# Mutating a minibinder against a dinitrogenase cofactor biosynthesis domain

The target is the dinitrogenase iron-molybdenum cofactor biosynthesis domain-containing protein from candidate division Zixibacteria bacterium SM23_81.

Target sequence: MTIAVPLFGLRVSPRFDCAPDMMLVTVDGGEITSRQRFSMGQINSLARINWICQRGVDVVVCGGITRFSMRSLTNRGLQVFPWVTGDAEEIIEMFLSGRLRSGLVVEAGKRQRRWRCRGRRGNGPWVMD

Starting minibinder, 70 residues: MSEEEALEDAREYFENMVKMMVKDPLYWREIPLKGKEDFRSNYKLLKKHGLLSKRTERVGRKYLKKAFGE

In silico complex, binder last:
Amino acid sequence: MTIAVPLFGLRVSPRFDCAPDMMLVTVDGGEITSRQRFSMGQINSLARINWICQRGVDVVVCGGITRFSMRSLTNRGLQVFPWVTGDAEEIIEMFLSGRLRSGLVVEAGKRQRRWRCRGRRGNGPWVMD
Amino acid sequence: MSEEEALEDAREYFENMVKMMVKDPLYWREIPLKGKEDFRSNYKLLKKHGLLSKRTERVGRKYLKKAFGE
């Protein structure tokens, strides 16, 4: 399984469409087997989506994302966890433990405290409480 | 996509961005200038069409004033 995370520094990028970097995390048997970080340059939303799909990504964990980009990813069979912000490594750990939800804010050093952050997207099939 | 659908998508995206800006104090700071310019353009568009709630308009104006002096 491969997870794509748009990055700004050490945090999940606030916006999918203008993230300066992308991290790909490969997981096998619930364990991380690789992490790779790529500089994205100034590419448009479609080029980002194509880049992600060409690399066999299964899951996208990101911040703000337009309905067009969300639909483009899900139409290609990818699962998307949108409107997530905070420390990227803590967010990946929460995803792997099954605790990641949309609209979650994860501050560095607070991973042991549960966030009750609610994000509702009135346009997607993905679940939020 | 019709003009009405595009406006609703922009409204939803803008509202969600404002919600994240309120929840996460780092959210706005980590948006590059191009993204802040996009936010400004969307603010103006949605305001022109009467699609901003009073609360969303107030928050958007505050952040844009700090970033662009408007």
């Amino acid at each position: 399984m491969t997870i794509a995370v748009p990055l700004f520094g050490l945090r999940v990028s606030p916006r999918f469409d203008c993230a300066p970097d992308m991290m790909l995390v490969t997981v096998d048997g619930g364990e991380i087997t690789s992490r790779q970080r790529f500089s994205m340059g100034q590419i448009n939303s479609l080029a980002r989506i194509n880049w992600i799909c060409q690399r066999g990504v299964d899951v996208v964990v990101c911040g703000g994302i337009t309905r067009f980009s969300m639909r483009s990813l899900t139409n290609r069979g990818l699962q998307v966890f949108p409107w997530v912000t905070g420390d990227a490594e803590e967010i990946i750990e929460m995803f792997l433990s099954g605790r990641l939800r949309s609209g979650l804010v994860v501050e560095a050093g607070k991973r042991q405290r549960r966030w009750r952050c609610r994000g509702r997207r009135g346009n997607g099939p993905w679940v939020m409480d | 996509m019709s003009e009405e659908e595009a406006l609703e998508d922009a409204r939803e995206y803008f509202e969600n961005m404002v919600k994240m800006m309120v929840k996460d104090p780092l959210y706005w700071r980590e948006i590059p200038l191009k993204g802040k310019e996009d936010f400004r353009s969307n603010y103006k568009l949605l305001k022109k069409h009467g699609l901003l709630s009073k609360r969303t308009e107030r928050v958007g104006r505050k952040y844009l004033k700090k970033a662009f002096g408007e």

Every structure and every effect on binding described here is a computational prediction, not a measurement.

## 1. Aspartate 38 to glutamate

Mutating aspartate 38 to glutamate, in the binder's third helix, is predicted to boost binding. Both acids form a salt bridge with target Arg15, and the longer one may reach it more comfortably. Although binder Met17 and Pro32 lose their packing against target Arg15 and Cys18, respectively, the mutation is carried forward.

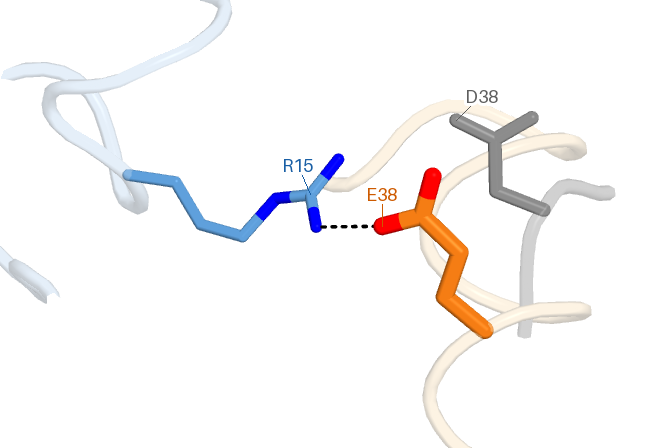
Aspartate 38 (gray) to glutamate (orange), with target Arg15 in blue. Here and below, any dashes link polar atoms that lie close in one sampled model; the text follows the consensus of the predictions, so the two can differ.

## 2. Leucine 26 to serine

Changing leucine 26 to serine, in the second helix, ranks far lower than the best design so far. Leucine rests against target Arg11, whereas serine hardly reaches it, and the binder shifts. The position probably needs enough length to lie along the arginine, and leucine stays.

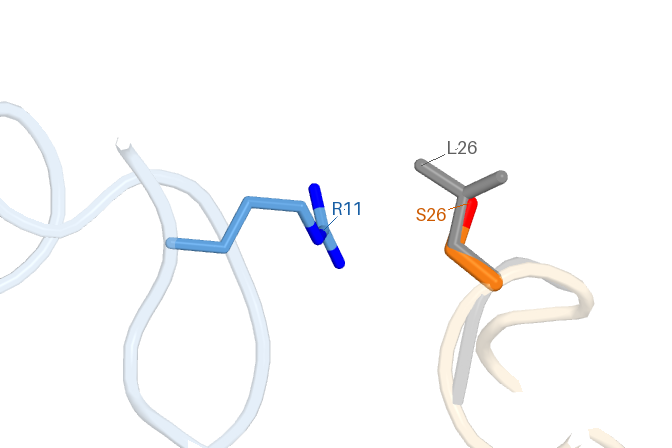
Leucine 26 to serine beside target Arg11, with the old binder overlaid on the new pose.

## 3. Methionine 20 to isoleucine

In the first helix, methionine 20 to isoleucine leaves predicted binding about the same. Isoleucine preserves the contacts with target Trp83 and Thr85 and adds one with Gly103. Either medium-sized hydrophobic residue appears to fit, and methionine is retained.

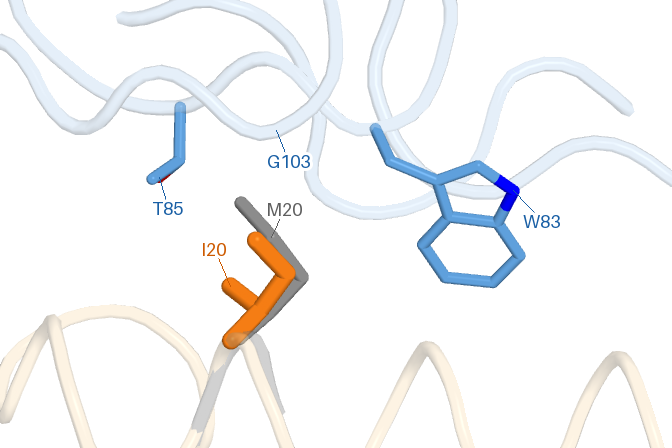
Methionine 20 to isoleucine with target Trp83, Thr85 and Gly103, overlaid in the new pose.

## 4. Tyrosine 27 to phenylalanine

Tyrosine 27 to phenylalanine, in the second helix, comes out roughly level in the prediction. The ring still lies against target Pro14, but the hydrogen bond to that residue's backbone disappears with the hydroxyl. This suggests that the ring matters more than the bond. The design keeps tyrosine.

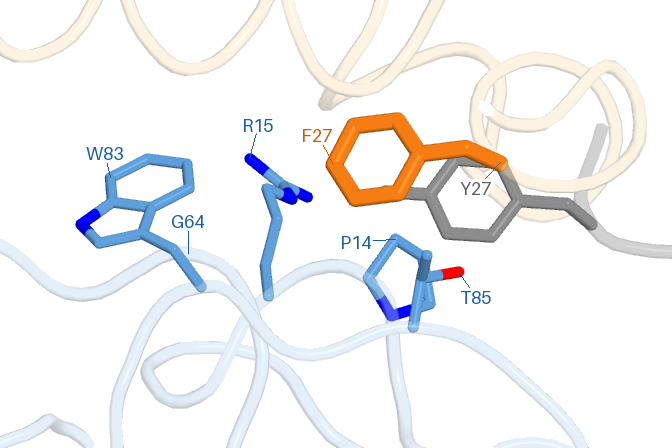
Tyrosine 27 to phenylalanine among target Pro14, Arg15, Gly64, Trp83 and Thr85.

## 5. Aspartate 24 to tyrosine

Mutating aspartate 24 to tyrosine, in the loop after the first helix, brings a large predicted loss. Aspartate forms a salt bridge with target Arg11 and a hydrogen bond with Thr85, while the variant cannot be placed reliably on the target. A bulky, neutral ring seems ill suited to this polar site, and it is discarded.

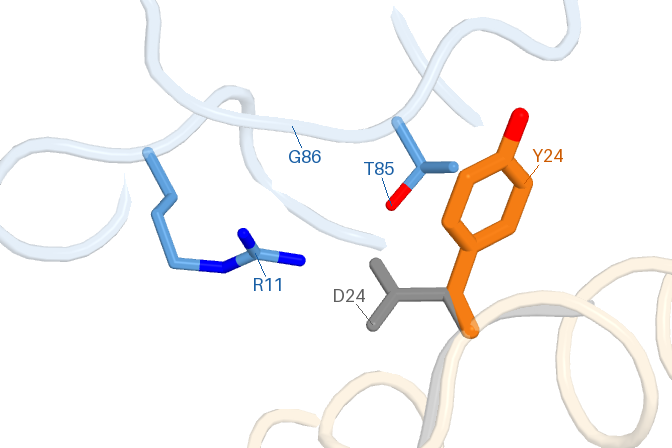
Aspartate 24 to tyrosine, overlaid on the earlier pose, with target Arg11, Thr85 and Gly86.

## 6. Aspartate 24 to glutamate

With aspartate 24 changed to glutamate, predicted binding is far weaker. Glutamate still pairs with target Arg11 and touches Thr85, but the hydrogen bond to Thr85 is lost and the binder moves. Charge alone is apparently insufficient. Aspartate, which stays, may have just the length to serve both partners.

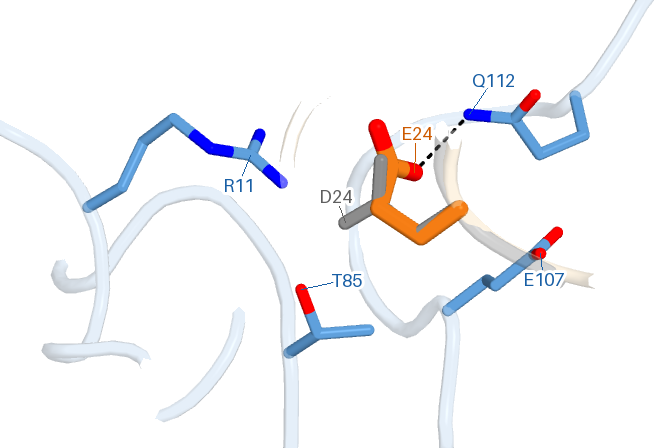
Aspartate 24 to glutamate near target Arg11 and Thr85, overlaid in the new pose.

## 7. Isoleucine 31 to leucine

Isoleucine 31 to leucine, in the second helix, comes out far behind in the prediction. The side chain trades target Pro14 for Arg15 as the binder repositions. Because these residues are isomers, the likely cause is shape, with branching near the backbone better matching the proline. Isoleucine remains.

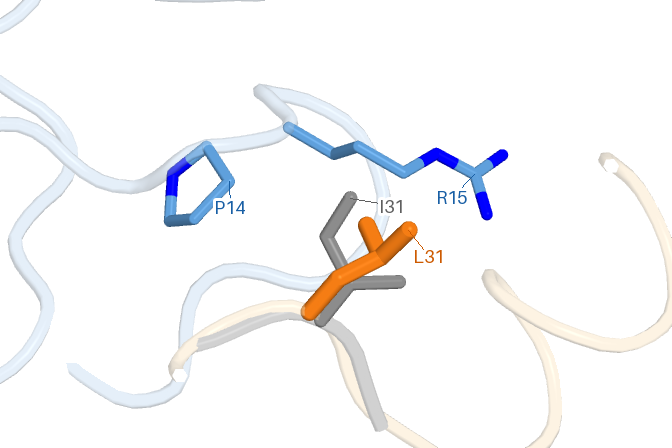
Isoleucine 31 to leucine with target Pro14 and Arg15, overlaid in the new pose.

## 8. Asparagine 16 to phenylalanine

Changing asparagine 16 to phenylalanine, in the first helix, is predicted to diminish binding greatly. Asparagine sits against target Trp83, but the variant has no dependable bound arrangement. Although aromatic rings often stack well, there may be no room for one here. The mutation is dropped.

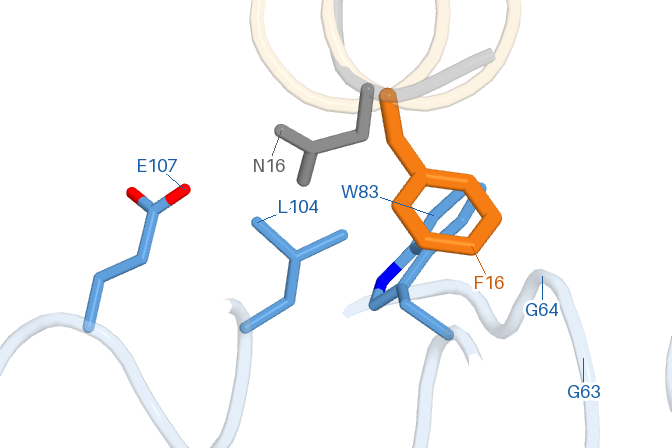
Asparagine 16 to phenylalanine, overlaid on the earlier pose, with target Trp83 and its neighbors.

## 9. Tyrosine 27 to histidine

This round takes tyrosine 27 to histidine and ranks far lower. Histidine touches target Pro14 without the backbone hydrogen bond, while binder Met17 regains contact with target Arg15. Phenylalanine lacks that bond at no evident cost, so histidine's smaller, more polar ring is the likelier problem. Tyrosine stays.

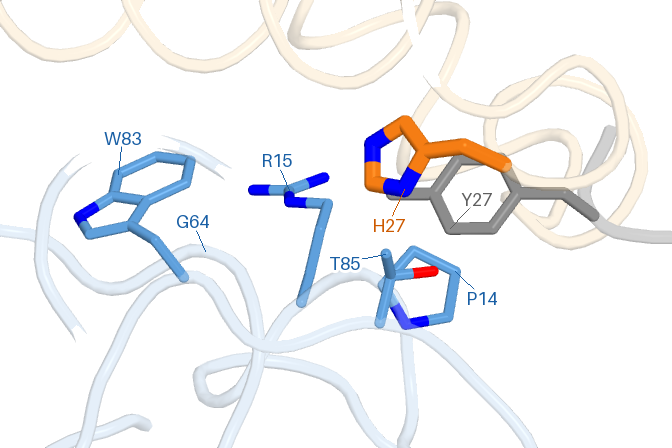
Tyrosine 27 to histidine among target Pro14, Arg15, Gly64, Trp83 and Thr85.

## 10. Glycine 35 to alanine

Glycine 35 to alanine, in the loop before the third helix, gives a large predicted loss. Both residues only graze target Arg15, yet the binder shifts. Its Pro32 meets target Phe8, while its Leu26 leaves target Arg11, its Glu30 leaves Phe8, and its Tyr27 loses the hydrogen bond to target Pro14. Glycine, which is kept, may permit a turn that other residues strain.

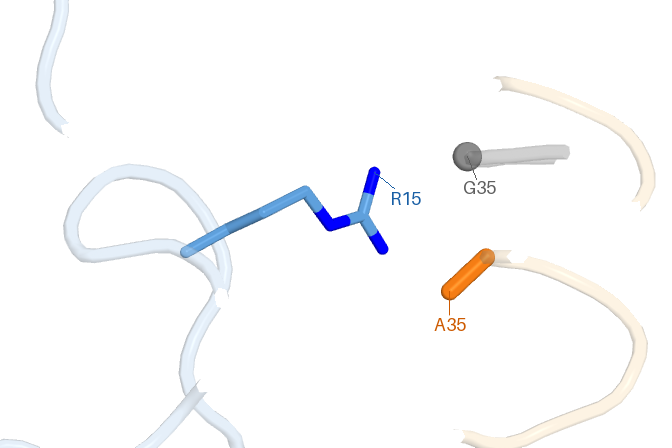
Glycine 35 to alanine beside target Arg15.

## 11. Glycine 35 to glutamate

Predicted binding is much weaker on mutating glycine 35 to glutamate. The new side chain contacts target Cys18 and Arg15 and forms a salt bridge with the latter, while binder Glu30 loses touch with target Pro14. The added contacts presumably cannot offset a disturbed loop, and the variant is set aside.

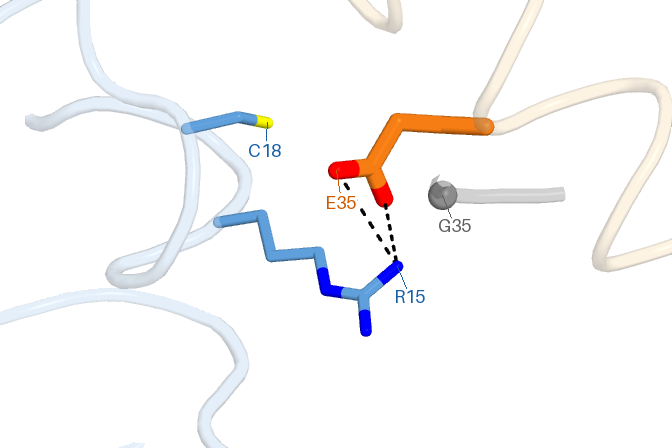
Glycine 35 to glutamate with target Arg15 and Cys18.

## 12. Glycine 35 to histidine

Glycine 35 to histidine ranks far below the best design so far. Histidine reaches target Cys18, but the pose changes: binder Met20 moves from target Trp83 to Pro14, binder Leu26 leaves target Arg11, and binder Tyr27 loses its hydrogen bond. Three dissimilar replacements fare alike, suggesting a need for glycine itself, which remains.

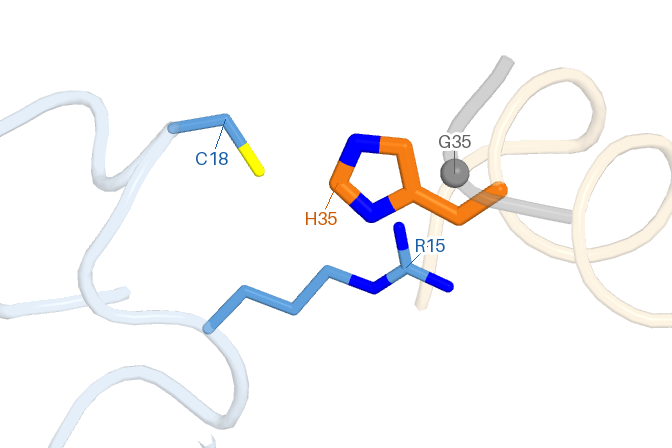
Glycine 35 to histidine with target Arg15 and Cys18.

## 13. Glutamate 30 to isoleucine

In the second helix, glutamate 30 to isoleucine comes out ahead in the prediction. Isoleucine gives up a salt bridge with target Arg11 but keeps the packing against Phe8 and Pro14. These nonpolar rings probably prefer a hydrocarbon neighbor to a charge that is costly to shield from water. Ile30 joins Glu38 in the best design so far.

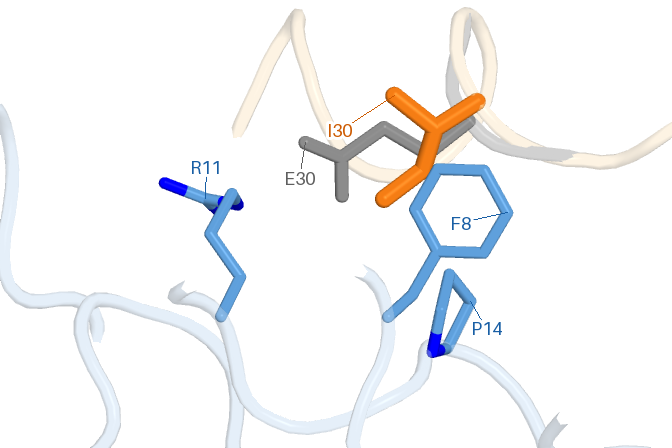
Glutamate 30 to isoleucine with target Phe8, Arg11 and Pro14, overlaid in the new pose.

## 14. Lysine 34 to isoleucine

Mutating lysine 34 to isoleucine, at the end of the second helix, is predicted to diminish binding sharply. Lysine has no consistent target contact, whereas isoleucine meets target Phe8 and Pro14 in a shifted pose. Binder Met17, Tyr27 and Leu33 also gain contacts with target Arg15, Thr85 and Phe8, respectively. These additions do not explain the loss, and lysine is retained.

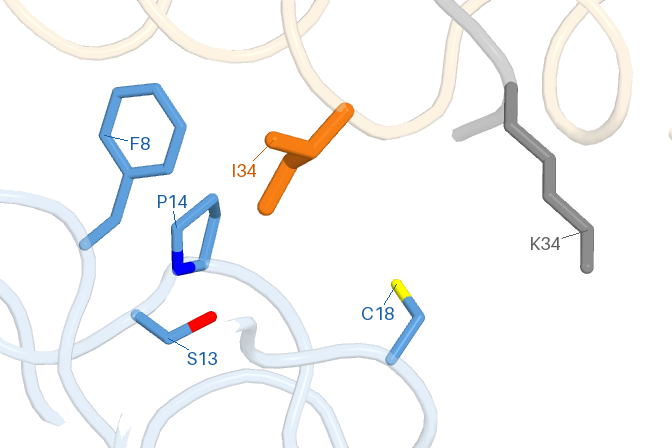
Lysine 34 to isoleucine near target Phe8 and Pro14, overlaid in the new pose.

## 15. Leucine 26 to glutamate

Leucine 26 to glutamate ranks about equal to the best design so far. The binder shifts, but glutamate lies against target Arg11 as leucine does. Taken with the serine result, this suggests that reach matters more here than hydrophobicity. The mutation is not adopted.

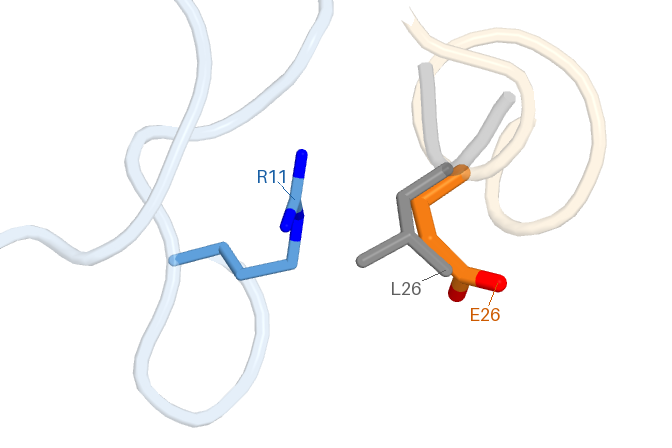
Leucine 26 to glutamate beside target Arg11.

## 16. Proline 32 to lysine

Changing proline 32 to lysine, within the second helix, yields a predicted gain. Proline only brushes target Arg15, and lysine has no lasting target contact. Elsewhere, however, binder Met17 and Ile31 now reach target Arg15, and binder Lys34 meets target Phe8. Removing a helix-distorting proline may let these residues settle against the target. Lys32 is carried forward.

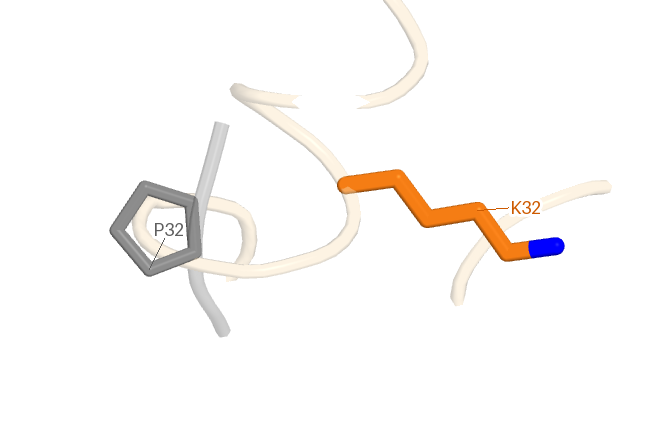
Proline 32 to lysine, overlaid in the new pose, with no target residue near enough to draw.

## 17. Lysine 34 to isoleucine alongside Lys32

On the updated design, lysine 34 to isoleucine ranks lower. Both residues touch target Phe8 and make a backbone hydrogen bond to Arg15, against which isoleucine also packs. Binder Asp24 gains contact with target Val105, while binder Met20 loses target Val84. The predicted loss is smaller than in round 14, and the contacts again give no clear cause. Lysine stays.

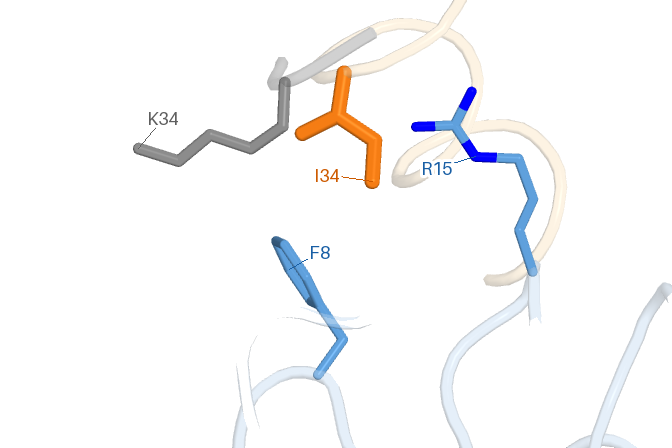
Lysine 34 to isoleucine with target Phe8 and Arg15.

## 18. Methionine 20 to tryptophan

Methionine 20 to tryptophan falls far behind in the prediction. Methionine nestles against target Trp83, Val84 and Thr85, whereas the variant's placement is uncertain. Since isoleucine is tolerated in round 3, the rigid double ring is probably too large. Methionine is kept.

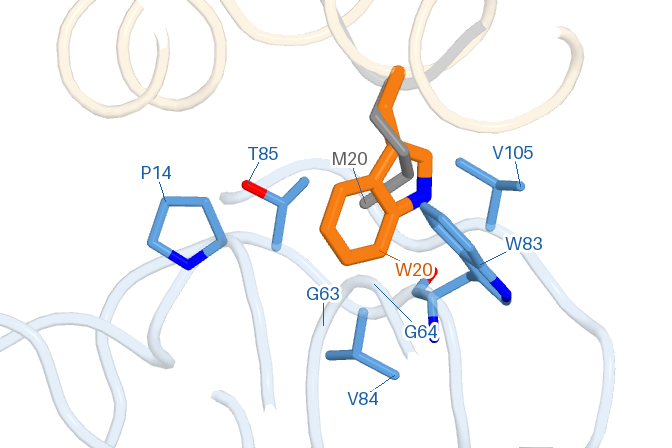
Methionine 20 to tryptophan, overlaid on the earlier pose, near target Trp83, Val84 and Thr85.

## 19. Aspartate 24 to glutamate alongside Ile30 and Lys32

Repeating aspartate 24 to glutamate makes predicted binding far weaker. Aspartate still links target Arg11 and Thr85, and this time glutamate leaves no reliable pose. The apparent need for a short acid persists in the changed surroundings, and aspartate remains.

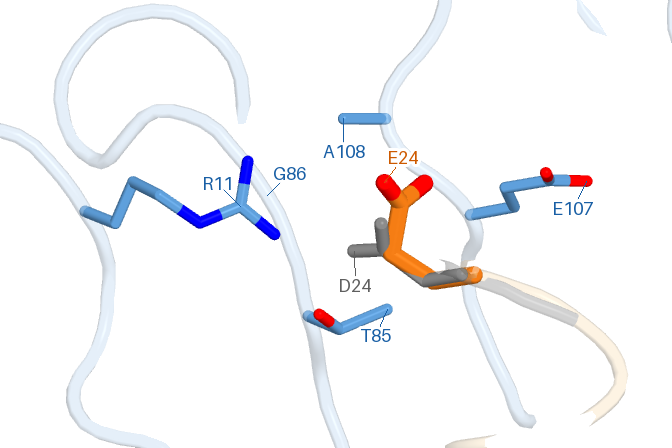
Aspartate 24 to glutamate, overlaid on the earlier pose, near target Arg11 and Thr85.

## The final design and what the predictions favor

The best design overall combines aspartate 38 to glutamate, glutamate 30 to isoleucine and proline 32 to lysine. It ranks far higher than the start, with a confidently predicted interface.

Final sequence: MSEEEALEDAREYFENMVKMMVKDPLYWRIIKLKGKEEFRSNYKLLKKHGLLSKRTERVGRKYLKKAFGE

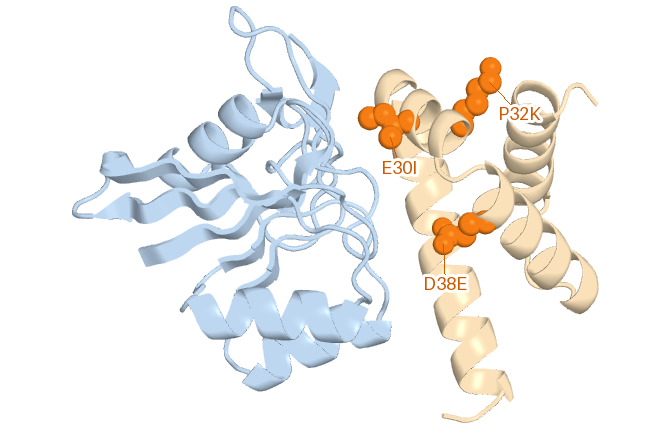
The final complex, with the target pale blue, the binder pale orange and the mutated side chains as orange spheres.

The predictions favor closely fitted nonpolar packing bordered by acids that meet the target's arginines. Target Pro14 is best covered by tyrosine or phenylalanine at binder position 27 and isoleucines at 30 and 31, with Ile30 also reaching target Phe8. Around target Trp83, methionine or isoleucine suits position 20, and asparagine is preferred to phenylalanine at 16.

For the acids, length matters. The predictions prefer aspartate at 24, facing target Arg11 and Thr85, but glutamate at 38, facing target Arg15. Position 26 accepts leucine or glutamate, both long enough to reach Arg11. Lysine at 32 and glycine at 35 probably help through backbone shape.

In the final model, binder Asp9 and Glu12 also pair with target Arg67, binder Tyr13 covers target Gly64 to Thr66 and Trp83, and binder Met17 touches target Arg15 and Trp83. Their preferences remain untested.

The predictions argue against bulky rings at 16, 20 and 24, serine at 26, histidine at 27, leucine at 31, isoleucine in place of Lys34, and replacing Gly35, even where the change adds contacts.